# Substitutions in a minibinder against a bacterial DUF1330 domain-containing protein

Target sequence: MTAHVSVQIRIKDRAKLKEYASQAPATVAAHGGRFIVRGNVTEVLSGNADLDVVAMIEFPDAETARRWYNSAEYQALIPIREQGADMVFALVEMP

Starting binder sequence: SEYKKIIKKFYKALSKLAKNSPEAQKVADEYFKILLKAAEGDDDIELINLFIEASNKVLDILDQ

Predicted complex (target, then binder):
Amino acid sequence: MTAHVSVQIRIKDRAKLKEYASQAPATVAAHGGRFIVRGNVTEVLSGNADLDVVAMIEFPDAETARRWYNSAEYQALIPIREQGADMVFALVEMP
Amino acid sequence: SEYKKIIKKFYKALSKLAKNSPEAQKVADEYFKILLKAAEGDDDIELINLFIEASNKVLDILDQ
């Protein structure tokens, strides 16, 4: 039962975001996660959104996704993440 | 310069992930070279995409 983490990103500081982005993917891979989508938002077709990037990360299951997010190695990146961007993480599970 | 530090940190993290797989370590080495060359340009999106691509490829090997 795969699970997904959607990430909606509004960029605040590109240099800080790059510092975060240089480290976060390896933490994802260490927990068996894979980025399946990452794209720039070129147009908001409907709704109230101030977004620059959307990403989707696939994990083997929801427990694994939670363990990754709460891991010491990922949590250590949150301070620089918050300097670089506002991000919304949503855990998505198949029924 | 600052990109070199970021890329070295990434390489260290990826190498730690690849430590028991010579094949995955080879991928990490290849992306280290690619990232250093990409850092000569002025394309933040290319650099971030390369970090993601490298991580996915190492995981693909480790899942074999």

All structures and binding outcomes here are computational predictions, and none has been measured.

## I48F

Binder I48, on helix 3, rests against target K18, A21 and R38. Is the I48F variant predicted to gain or lose affinity?

Result: It is predicted to lose affinity, so I48 stays. No reliable bound arrangement emerges, perhaps because the rigid ring cannot fit where isoleucine does.

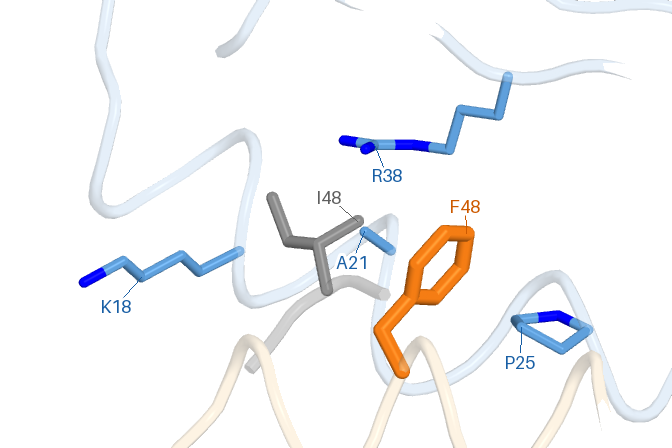
I48F beside target K18, A21, P25 and R38, with the old side chain gray, the new one orange and target residues blue. Each close-up shows one of several predicted models, with close polar atoms joined by dashes; the text goes by what most predictions agree on, which may be fewer bonds.

## D60E

Binder D60, on helix 3, forms a salt bridge with target R34. Is D60E predicted to make a stronger binder or a weaker one?

Result: Neither; predicted binding is equivalent, and D60 stays. The longer glutamate makes no lasting target contact, while binder K9 gains one with target Q23. The salt bridge may contribute little.

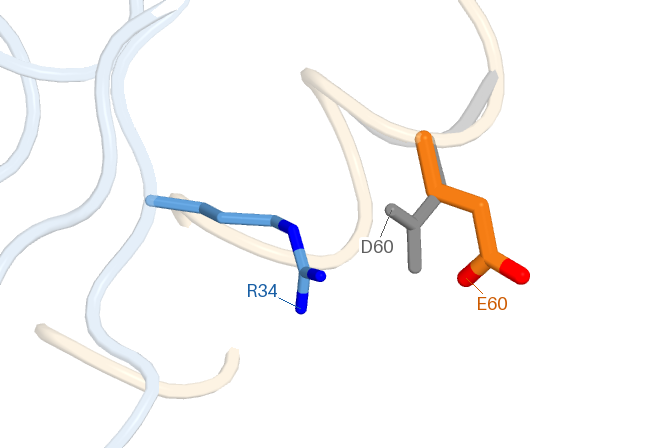
D60E beside target R34.

## N56W

Binder N56, on helix 3, hydrogen-bonds to the backbone of target F35. Does N56W undermine what the best design so far does well?

Result: Yes, it undermines predicted binding, and N56 stays. The variant cannot be placed on the target with confidence. Tryptophan is probably too bulky to reproduce asparagine's close polar contact.

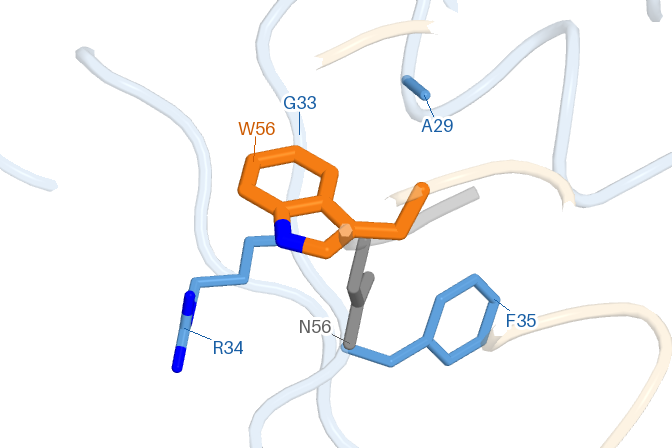
N56W with target A29, G33, R34 and F35.

## Y3S

Binder Y3, on helix 1, lies against target K18 and hydrogen-bonds to it. Is Y3S likely to raise or lower the predicted affinity?

Result: Predicted affinity rises greatly, and Y3S is carried forward. Serine keeps the hydrogen bond without the ring's packing. Binder K9 gains a backbone hydrogen bond with target Q23, binder I45 reaches target R14, and binder I6 loses touch with target S22. Removing the ring may let the helices settle more comfortably around target K18.

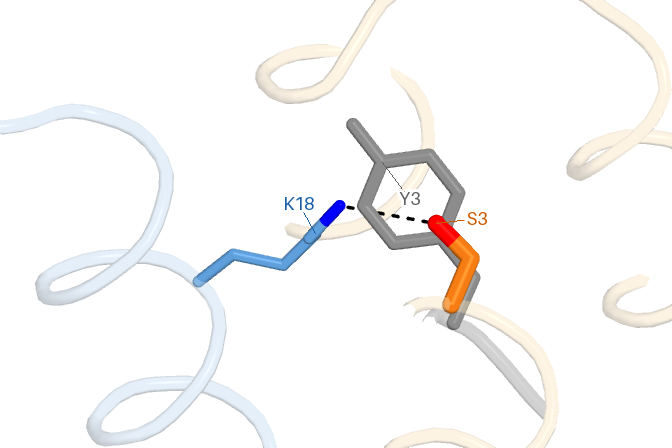
Y3S beside target K18.

## L59R

Binder L59, on helix 3, touches target G32, G33 and R34. Which better describes the L59R variant: a stronger predicted binder than the best design so far, or a weaker one?

Result: A stronger predicted binder, so L59R joins Y3S. Arginine lies along target A29, G32 and G33 and hydrogen-bonds to the A29 backbone, while binder K9 loses its backbone bond with target Q23. Arginine probably suits this helix end and loop because its long stem packs while its tip reaches a backbone carbonyl.

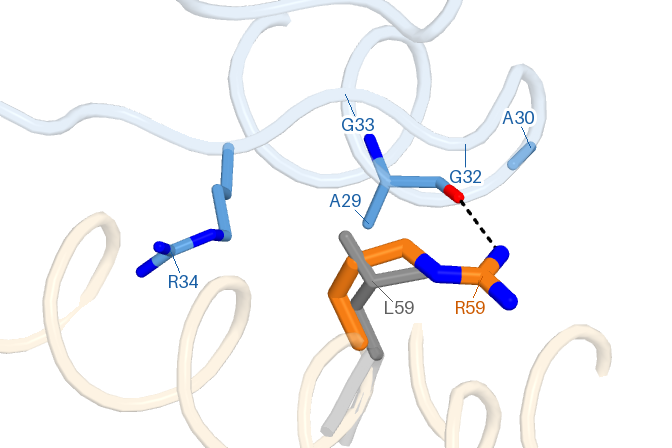
L59R with target A29, A30, G32, G33 and R34.

## D60L

In Y3S+L59R, binder D60 still pairs with target R34. Does D60L undermine predicted binding?

Result: No, predicted binding keeps pace, and D60 stays. Leucine rests against target R34 without pairing charges, again suggesting that the salt bridge is dispensable.

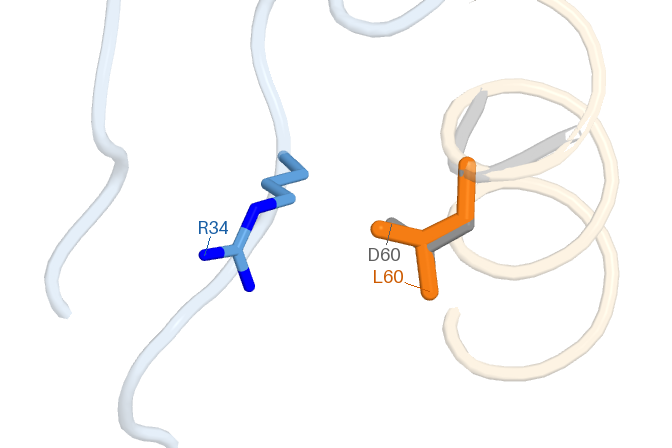
D60L beside target R34.

## D44Y

Binder D44, on helix 3, touches target K18 and forms a salt bridge with it. Is the D44Y variant expected to gain or lose affinity?

Result: It is expected to lose a great deal, so D44 stays. Tyrosine still touches K18, but the salt bridge disappears and the binder shifts. Binder S3, I6 and K9 lose their respective contacts with target K18, E19 and Q23, while binder F51 meets target P25 and A26. The charge pair may help hold both helices in position.

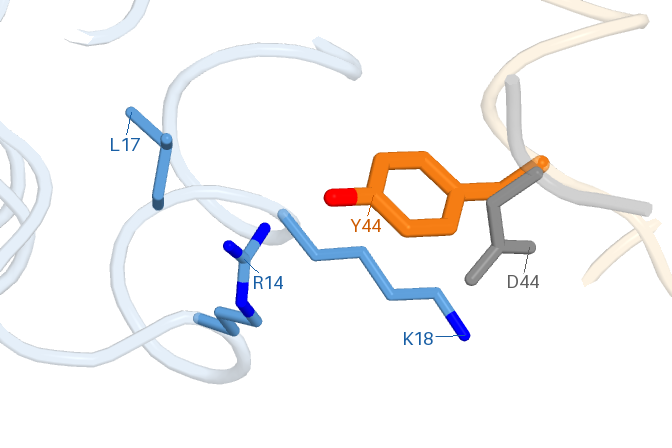
D44Y with target R14, L17 and K18, the old binder overlaid on the new pose.

## D44F

D44F replaces the same binder aspartate, the partner of target K18, with a ring lacking tyrosine's hydroxyl. Should we expect a stronger binder or a weaker one?

Result: A far weaker one is predicted, and D44 stays. Phenylalanine touches target K18, with the same helix 1 losses and binder F51 gains as tyrosine. The shared problem is probably lost charge, added bulk or both.

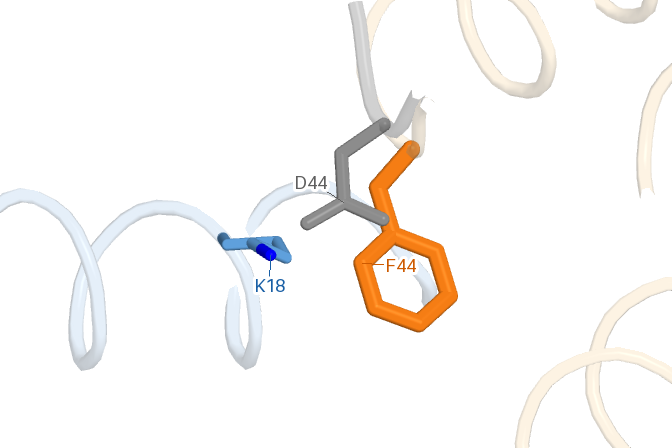
D44F beside target K18, the old binder overlaid on the new pose.

## S55A

Binder S55, on helix 3, sits against target P25. Does S55A undermine the best design so far?

Result: No, it is predicted to keep pace, and S55 stays. Alanine preserves the P25 contact, while binder I6 trades target E19 for K18. The serine hydroxyl appears unnecessary.

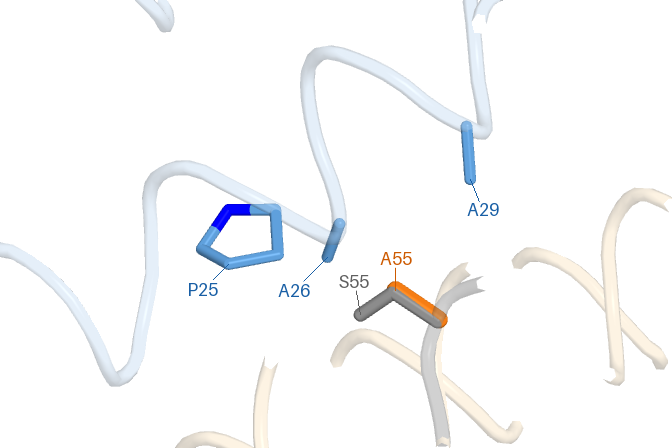
S55A with target P25, A26 and A29.

## S55F

S55F puts an aromatic ring where binder S55 meets target P25. Is affinity predicted to rise or fall?

Result: It is predicted to fall sharply, so S55 stays. Phenylalanine reaches target P25 and A26, but binder I52 loses contact with P25, and binder N56 with target R34. The ring probably wedges its neighbours away from a surface that serine and alanine both fit.

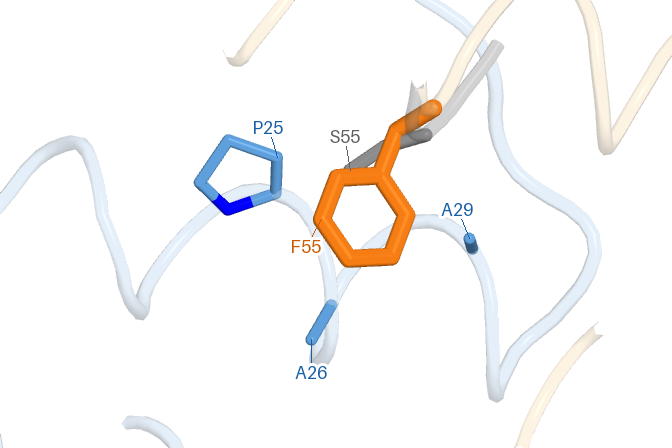
S55F with target P25, A26 and A29.

## N56Y

Binder N56 now touches target R34 and F35 and retains its bond to the F35 backbone. Is the N56Y variant a stronger or a weaker predicted binder?

Result: A much weaker predicted binder, so N56 stays. Tyrosine touches only target R34. As with tryptophan, a large ring seems a poor replacement for a compact amide that bonds to the target's strand.

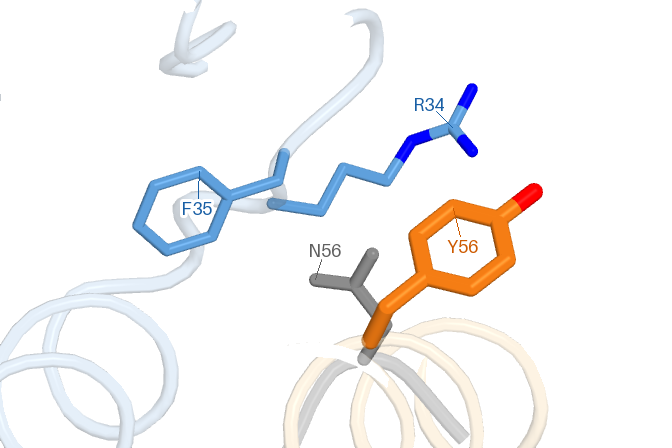
N56Y with target R34 and F35.

## I6L

Binder I6, on helix 1, contacts target E19 and S22 in the best design so far. Does I6L undermine that fit?

Result: No, it builds on it, improving predicted binding, and I6L is carried forward. Leucine keeps both contacts and adds target K18. Branching farther from the backbone may help it reach the lysine's nonpolar stem, and leucine also generally favors helices more than isoleucine does.

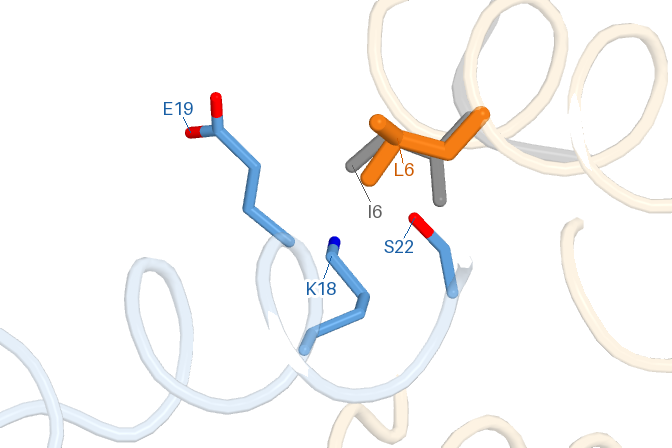
I6L with target K18, E19 and S22.

## K9R

In Y3S+I6L+L59R, binder K9 on helix 1 touches target Q23 and hydrogen-bonds to it. Is the K9R variant expected to gain or lose affinity?

Result: Likely neither; predicted affinity holds, and K9 stays. Arginine touches Q23 without the hydrogen bond, suggesting that this bond adds little.

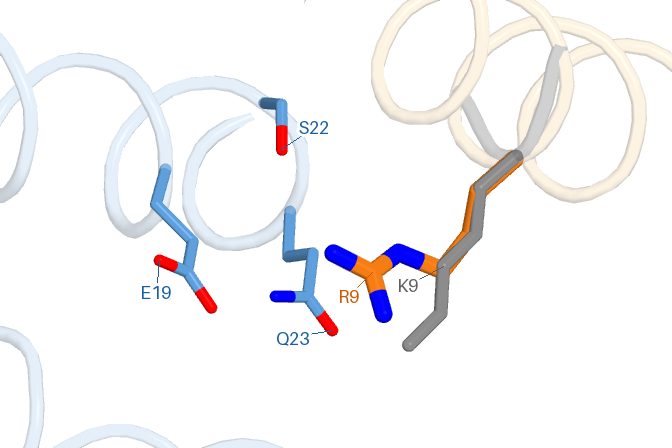
K9R with target E19, S22 and Q23.

## N49I

Binder N49, on helix 3, hydrogen-bonds to target R38. Is N49I predicted to give a stronger binder or a weaker one?

Result: Neither; it is predicted to bind equivalently, and N49 stays. Isoleucine only grazes R38, so this hydrogen bond also seems optional.

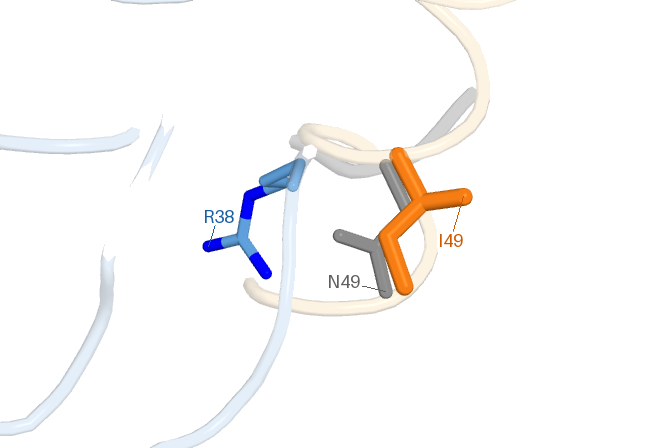
N49I beside target R38.

## K9L

K9L removes the charged tip of binder K9, which hydrogen-bonds to target Q23. Does this substitution undermine predicted binding?

Result: No, modelled binding keeps pace, and K9 stays. Leucine has no consistent contact with the target, implying that the interface depends little on this side chain.

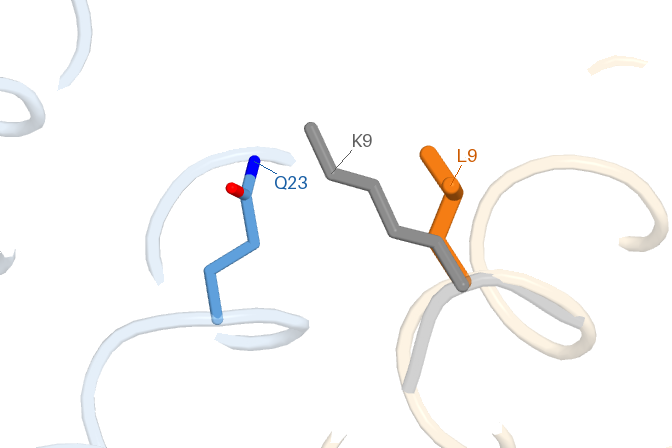
K9L beside target Q23.

## K9I

K9I places a branched, nonpolar side chain where binder K9 touches and bonds to target Q23. Is affinity predicted to rise or fall?

Result: Likely neither; affinity is expected to hold, and K9 stays. Isoleucine touches Q23 without a hydrogen bond. The position appears to accept positively charged and nonpolar residues alike.

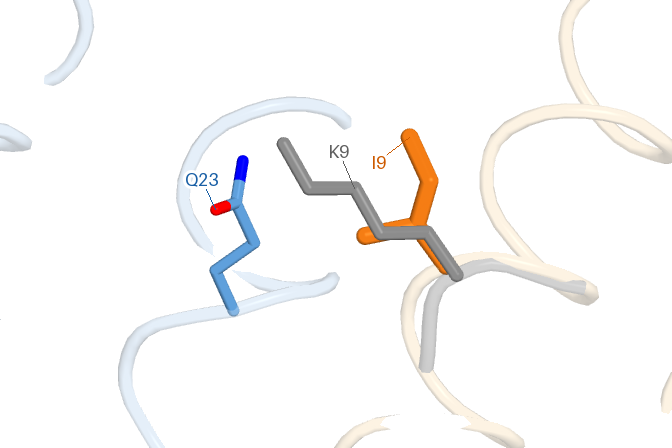
K9I beside target Q23.

## What this target wants from a binder

The best design overall is Y3S+I6L+L59R, with a confidently modelled interface and far better predicted binding than the start.

Final binder sequence: SESKKLIKKFYKALSKLAKNSPEAQKVADEYFKILLKAAEGDDDIELINLFIEASNKVRDILDQ

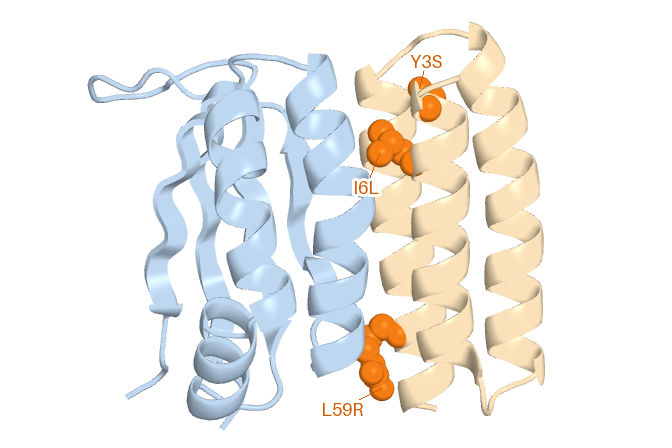
The whole final complex, with the target pale blue, the binder pale orange and side chains that differ from the start as orange spheres.

Around target K18, the predictions favor a small hydrogen-bonding serine at binder position 3, leucine at 6, a salt-bridging aspartate at 44 and isoleucine over phenylalanine at 48. Farther along helix 3, they favor serine or alanine at 55 against target P25, asparagine at 56 to bond with the target F35 backbone, and arginine at 59 to reach the target A29 backbone. Binder L17, F51 and I52 supply nonpolar packing, though no variant tests them.

Binder positions 9, 49 and 60 tolerate every substitution tried, so their polar contacts appear less important. The predictions argue against large aromatic side chains at binder positions 3, 44, 48, 55 and 56, where more compact residues consistently fare better.